The target was a phosphoribosyltransferase domain-containing protein from Candidatus Nomurabacteria.

Target sequence: MNDLNSIGQKVNQFVIEHQAELADFDLVIGVSRGGLIPAALIAAKLDKPLIAAYIDRQNKVYLDKPEWIKDKKVLLVDDICRTGLTLSLIKKLAEEASPSLLKTFTLFCLSKSSFKTDYTTIIETDIKLPWD

Starting nanobody, numbered sequentially along the chain: QVKLEESGGGLVQAGRSLRLSCAASEHISSIGAMGWFRQAPGKERESVAVIAVSSDYTSYADSVKGRFTISRDNAKKTLYLQMNSLKPEDTAVYYCAADDVRRDLWTSWGQGTQVTVSS

The two are predicted to dock like this:
């Protein structure tokens, strides 16, 4: 079941399991809109700043505050990775802002995705999230 | 839903070139990304090349990098795949696909065009 409570518990478990390496990050980037939910939970638990990545109606990607990324250890967060194209585009954009480290998290990632998320739960079939 | 139709496939000798075209029913600017996929007999469909419509992003499978080039012509509503230095292992049915970046999902697929590379 993928309700808001179970997602909160999943994020909690993720932060506990990776606490030492997550404490090392400086900045969380959430992919608007669905990715902002796990990103805000992670950022709050780590007491780290949060910025957004956006996709406009013309499918163009952009970052809220790309100047905050330079020389920072950055965690890029989305809710679900299906094809991997969204994360591929946003990761490329964030890398152009010269972070010292960039890692990726999703709540779930389809096994057929071309993008290899650094932290995720692999699923074989698509699922519906409560904000869908 | 955008409708996609591939053309330009055929039989070609190894080392030669072929250009595939994909006609779209809608303006390409309303599509987030497009791509070429292929499926050889007895194998799963694999990504070959992807192009985002609103940026300079392209991506290629390792097996075709340096030999294949994806491009688009927005005015003609057409996606292209230039295939140079063809090898017998490039033999497959080639599919055009369209993706909505906001959904992170390949939403539309063409019917496919056969490319056969003879040694």

All structures and effects on binding described here were computed rather than measured.

## Variant 1

Asp100Asn+Arg103Lys+Asp104Leu altered the binder's CDR3. Asp100 had grazed target Asn59, the Arg103 backbone had hydrogen-bonded to target Arg82, and Asp104 had bonded along the target backbone from Arg82 to Thr86. The predicted effect was unfavorable for binding. The variant could not be placed reliably, perhaps because leucine cannot reproduce the aspartate's bonds, although no replacement was isolated.

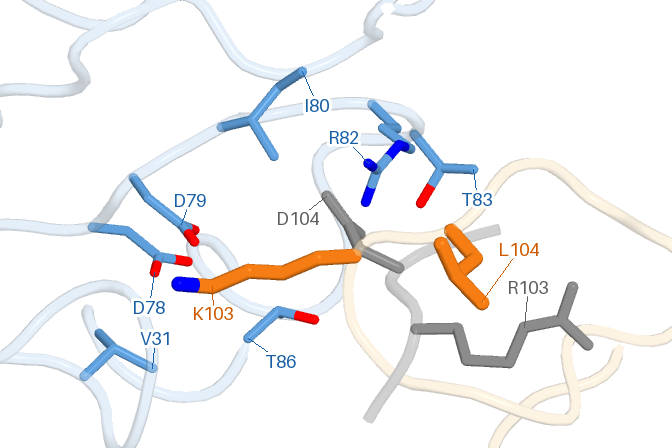
Asp104Leu and Arg103Lys overlaid on the earlier pose near target Arg82, Thr83 and Thr86, with old side chains gray, new ones orange and target residues blue. Dashes in these pictures mark polar contacts in a single prediction; the text counts only contacts that most of the models share.

## Variant 2

Asp99Asn neutralized a CDR3 residue that hydrogen-bonded to target Thr83 and lay against Leu85. Applied to this binder, it was predicted to be highly beneficial, and it entered the running best. Asparagine kept both contacts, which left the gain unexplained; a neutral amide may be easier to bury beside leucine.

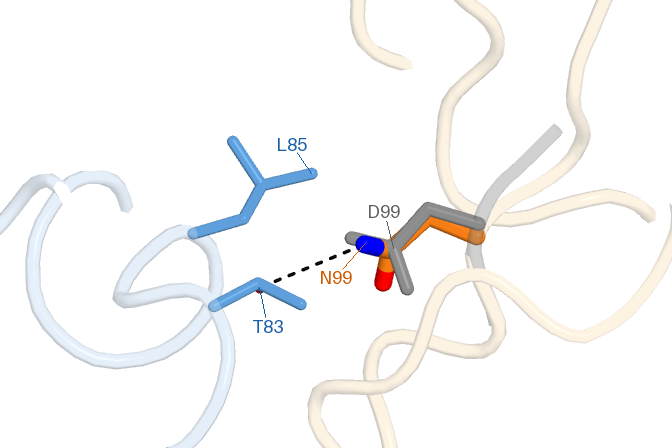
Asp99Asn beside target Thr83 and Leu85.

## Variant 3

Asp104Ser shortened the side chain bonded to the target's Arg82–Thr86 backbone. Relative to the running best, it was likely very detrimental to binding. No dependable pose emerged. A single hydroxyl probably could not replace a carboxylate accepting hydrogen bonds where a loop enters a helix.

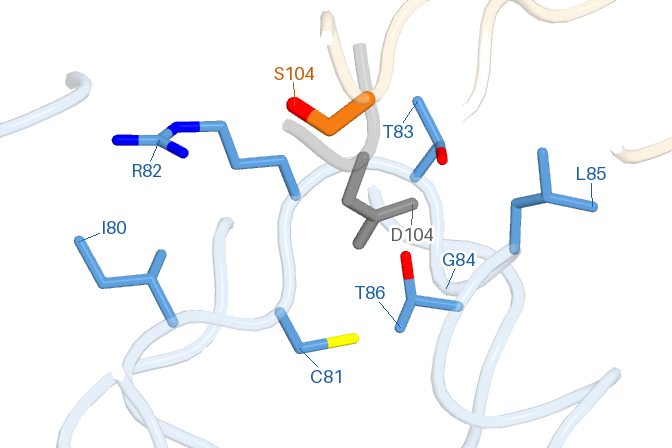
Asp104Ser with target Ile80 through Thr86.

## Variant 4

Ala33Val enlarged a CDR1 residue resting on target Leu85. Predicted affinity turned out higher, and the replacement was carried forward. Valine also reached target Asn59, presumably filling spare room. The backbones of binder Ile31 and Asn99 gained hydrogen bonds to Asn59, and that of Ser55 to target Lys92, while Asn99 lost its bond to Thr83.

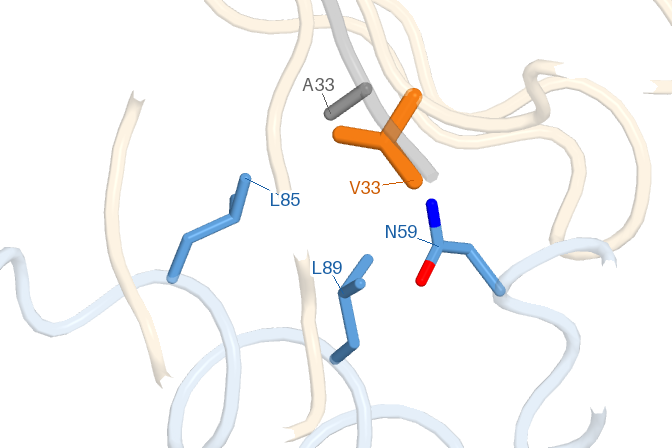
Ala33Val among target Asn59, Leu85 and Leu89.

## Variant 5

Val101Asn replaced a CDR3 side chain nestled among target Ile55, Asn59, Thr86 and Leu89. Under this replacement, modelled binding was much worse. The binder's placement became uncertain, suggesting that this largely hydrophobic pocket tolerated a polar amide poorly.

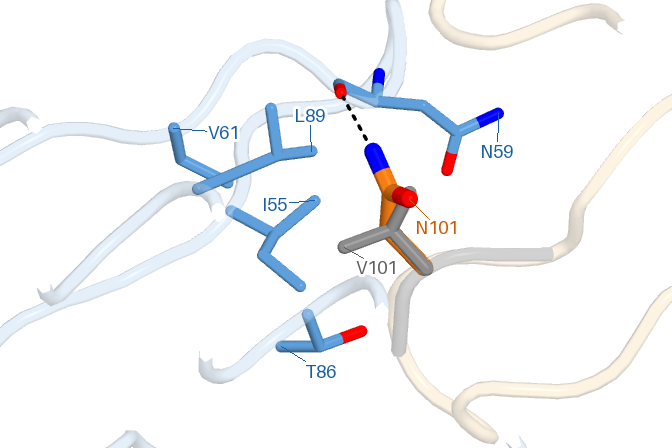
Val101Asn among target Ile55, Asn59, Thr86 and Leu89.

## Variant 6

Ala52Pro+Tyr57His+Asn99Asp changed two CDR2 residues touching target Leu89, the tyrosine also touching Leu85, and the asparagine contacting target Asn59 and Leu85. The computed effect was strongly unfavorable. Pro52 scarcely reached Leu89, His57 lay against target Lys92 instead, and Asp99 regained the Thr83 bond. Given variant 2, the restored charge probably contributed.

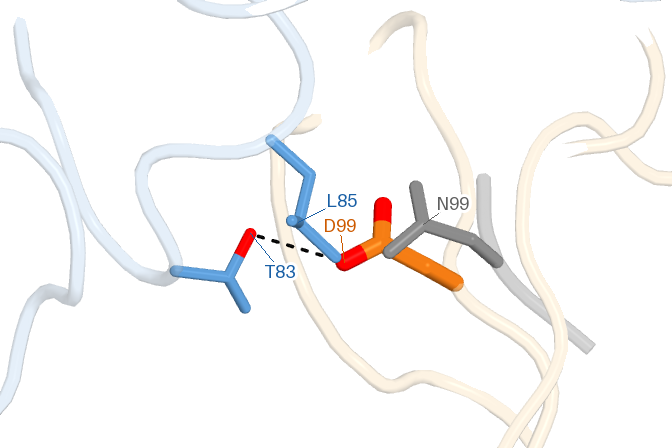
Asn99Asp beside target Thr83 and Leu85.

## Variant 7

Asn99Ser+Arg102Pro+Asp104Gly replaced residues that contacted, respectively, target Asn59 and Leu85, Ile55 and Arg57, and Arg82–Thr86. In this binder, the combination was predicted to be severely detrimental. No reliable complex was obtained. Losing the Asp104 carboxylate may have sufficed, though the other changes could also have mattered.

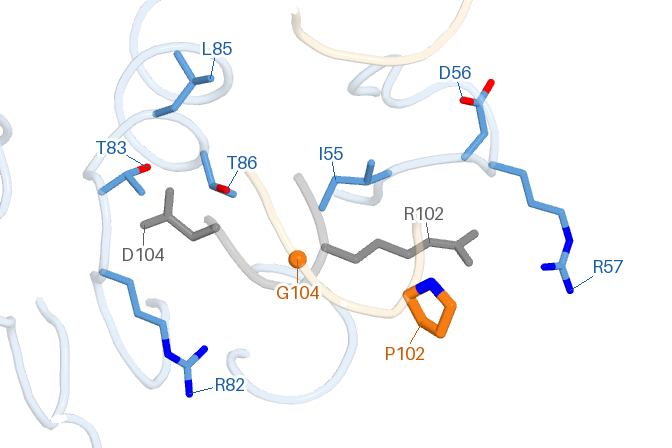
Asp104Gly and Arg102Pro overlaid on the earlier pose near target Ile55, Arg57, Arg82 and Thr83.

## Variant 8

Leu105Tyr introduced a ring where leucine had leaned on target Arg82. It was likely to be far poorer for binding than the running best. Tyrosine only brushed Arg82 and Thr83, and binder Val33 and Ala52 lost their packing, as though the bulkier residue had shifted the nanobody.

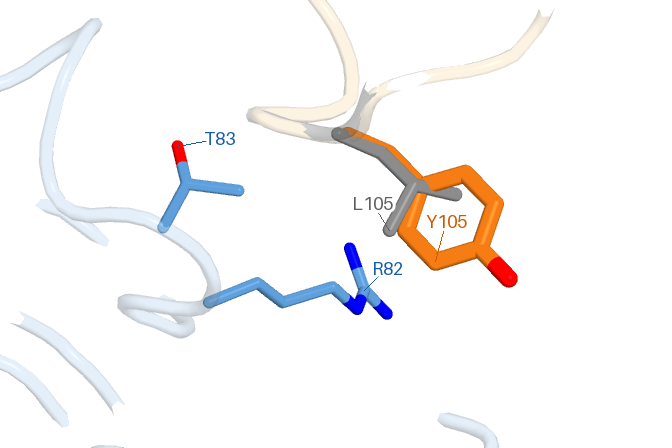
Leu105Tyr beside target Arg82 and Thr83.

## Variant 9

Asp104Glu lengthened the carboxylate side chain held against target Arg82–Thr86. Computed affinity came out much lower. No convincing pose remained despite the conserved charge, implying that the site required aspartate's particular reach.

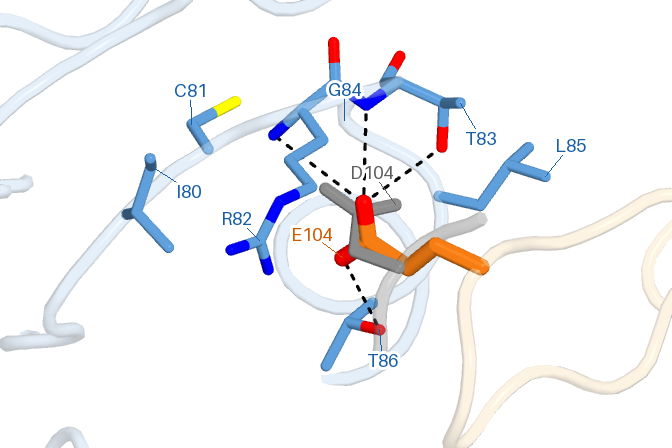
Asp104Glu with target Ile80 through Thr86.

## Variant 10

Arg102Leu removed an arginine that hydrogen-bonded to the target's Ile55 backbone and lay along Ile55 and Arg57. With this replacement, predicted binding was far worse. Leucine merely skimmed target Ser32, Ile55 and Asn59, and hydrogen bonds from binder Ser55 to Lys92 and Asp104 to Thr86 disappeared. Arginine's length and donor groups probably both mattered.

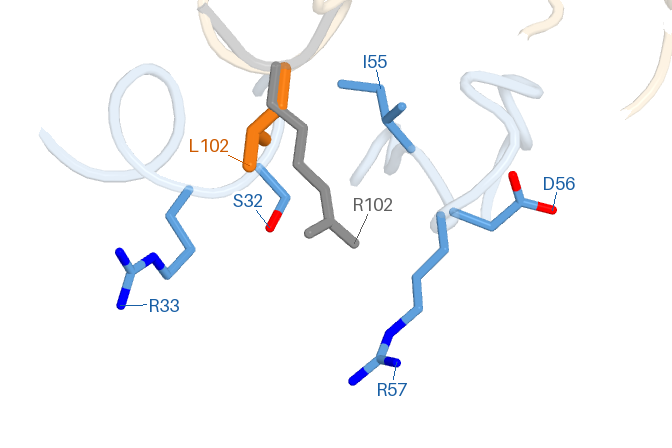
Arg102Leu near target Ser32, Ile55 and Arg57.

## Variant 11

Ser54Pro altered a CDR2 residue lying against target Lys60. Its modelled effect on binding was highly unfavorable. Proline hardly met Lys60, and binder Val33, Ala52 and Ser55 lost contacts, possibly because the rigid ring distorted CDR2.

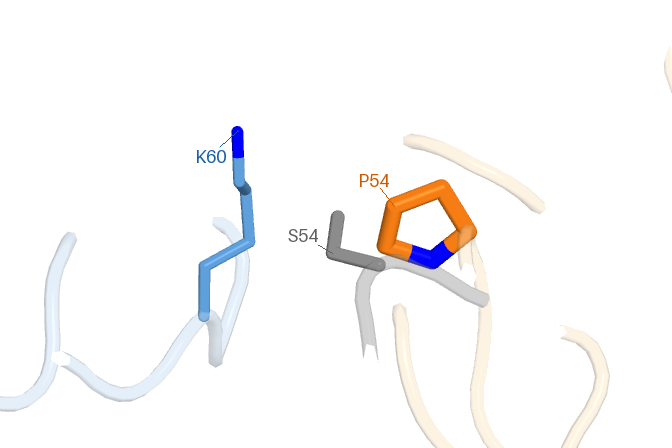
Ser54Pro beside target Lys60.

## Variant 12

Ser29Asn+Asn99Arg+Asp100Glu changed Asn99, which contacted target Asn59 and Leu85, and two residues that only grazed target Gln58 and Asn59. Applied together, the replacements were predicted to harm binding greatly. The pose was unresolved. Arginine may have been too large beside Leu85, but its share could not be separated.

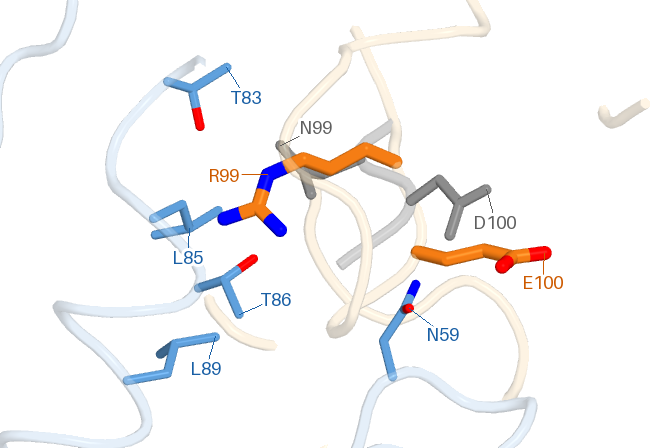
Asn99Arg and Asp100Glu overlaid on the earlier pose near target Asn59, Thr83 and Leu85.

## Variant 13

Ser29Gly+Ile31Leu+Asp56Gly replaced Ile31, whose backbone bonded to target Asn59, and residues lightly touching target Gln58 and Lys92. Against the running best, it was likely very detrimental. Neither glycine held a lasting contact, Leu31 only brushed Gln58 and Asn59, and binder Val33, Ala52 and Ser55 lost contacts. Greater loop flexibility was one possible cause.

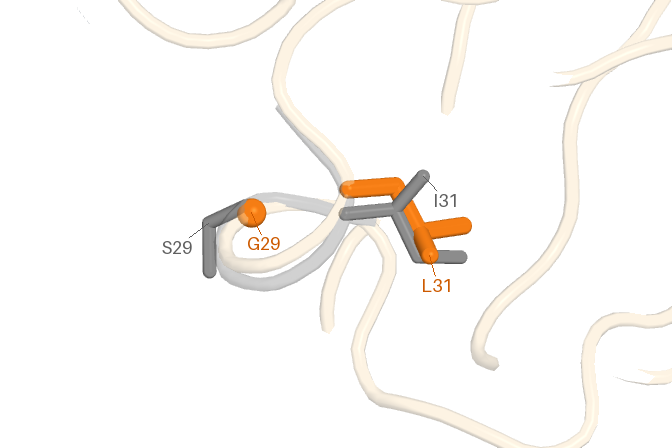
Ile31Leu and Ser29Gly on the binder, with no target residues drawn.

## Variant 14

Ser55Asn changed a CDR2 residue whose backbone bonded to target Lys92. Predicted affinity turned out essentially unchanged, and serine was retained. Asparagine bonded to the target backbone at Asn59 and Val61 and met Lys60 and Leu89, but binder Val33 left Leu85, perhaps cancelling the benefit.

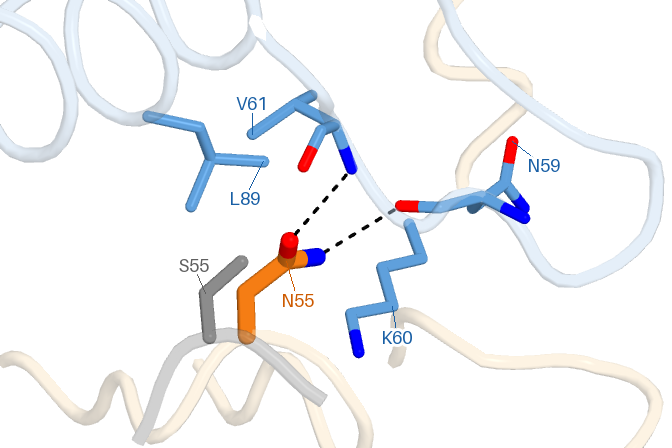
Ser55Asn among target Asn59, Lys60, Val61 and Leu89.

## Variant 15

Ser54Ala+Val101Leu+Leu105Glu replaced the residues against target Lys60, in the Ile55–Leu89 pocket and against Arg82, respectively. Under these replacements, modelled binding was better, and all three joined the running best. Ala54 still met Lys60, Leu101 additionally reached target Leu85, and Glu105 formed a salt bridge with Arg82, although near the like-charged target Asp126. Binder Ser55 lost its Lys92 bond, and Tyr57 its Leu85 contact. Fuller packing or the charge pair could explain the gain, but neither was tested alone.

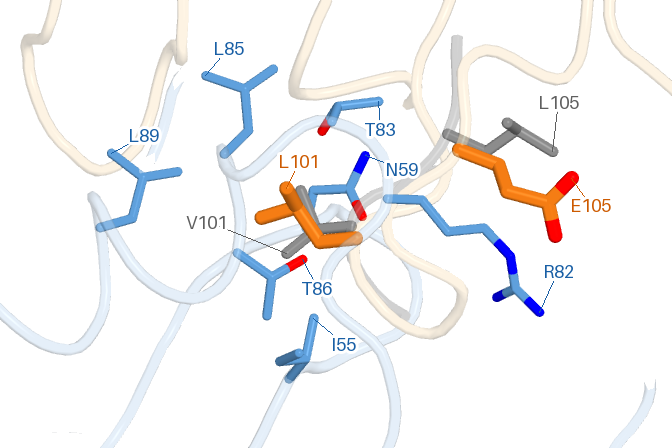
Val101Leu and Leu105Glu with target Ile55, Arg82, Leu85 and Leu89.

## Variant 16

Leu101Ile moved the branch point of the side chain among target Ile55, Asn59, Leu85, Thr86 and Leu89. The predicted effect was unfavorable for binding. Isoleucine kept the same partners, while binder Arg102 lost its packing against target Arg57. These contacts explained little; leucine's shape may simply have fitted better.

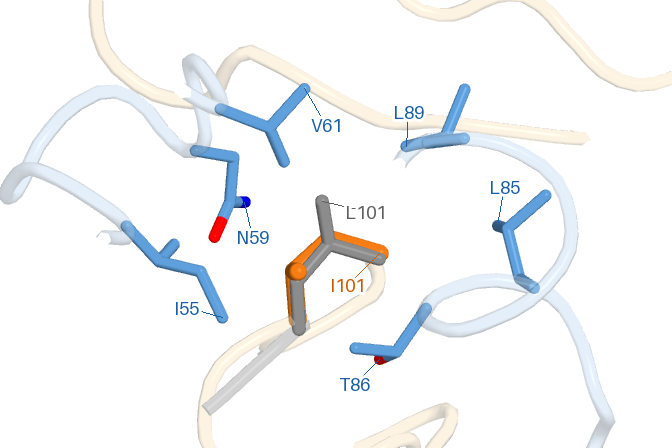
Leu101Ile among target Ile55, Asn59, Leu85, Thr86 and Leu89.

## Variant 17

Ser30Ala removed the hydroxyl from a CDR1 residue grazing target Arg57 and Gln58. Applied to this binder, it was predicted to be roughly neutral, and it was not kept. Alanine touched the same residues just as lightly, consistent with a peripheral position.

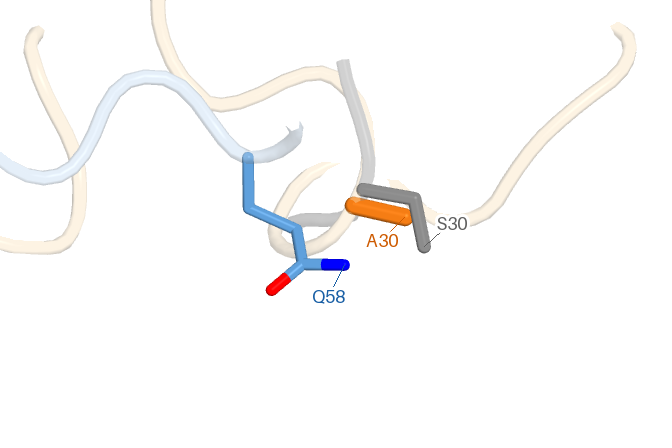
Ser30Ala near target Gln58.

## The resulting design

The overall best was variant 15, which carried Ala33Val+Ser54Ala+Asp99Asn+Val101Leu+Leu105Glu. Its interface was modelled with confidence, and it was predicted to bind far better than the starting nanobody.

Final sequence: QVKLEESGGGLVQAGRSLRLSCAASEHISSIGVMGWFRQAPGKERESVAVIAVASDYTSYADSVKGRFTISRDNAKKTLYLQMNSLKPEDTAVYYCAANDLRRDEWTSWGQGTQVTVSS

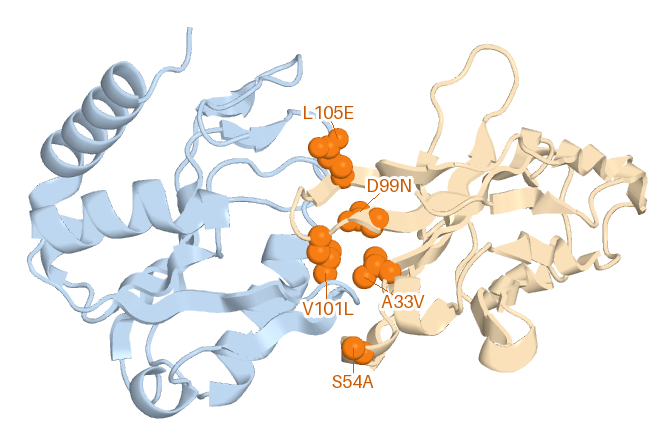
The whole final complex, with the target pale blue, the binder pale orange and side chains that differ from the start as orange spheres.

The predictions favored an interface carried by CDR3. They called for aspartate at binder position 104 against the target's Arg82–Thr86 backbone, arginine at 102 reaching the Ile55 backbone, and neutral asparagine at 99 beside Leu85. The pocket lined by target Ile55 and Leu89 preferred an aliphatic residue at 101, with leucine ahead of isoleucine. Around this core, binder Val33 helped beside target Asn59, while Ala52 and Tyr57 covered target Leu89. Ala54 and Glu105 were supported only in combination with Leu101.

The predictions argued against shortening or lengthening Asp104, and against aspartate at binder position 99, a polar amide at 101, leucine at 102, tyrosine at 105 and proline at 54. Additional hydrogen bonds at position 55 brought no expected advantage.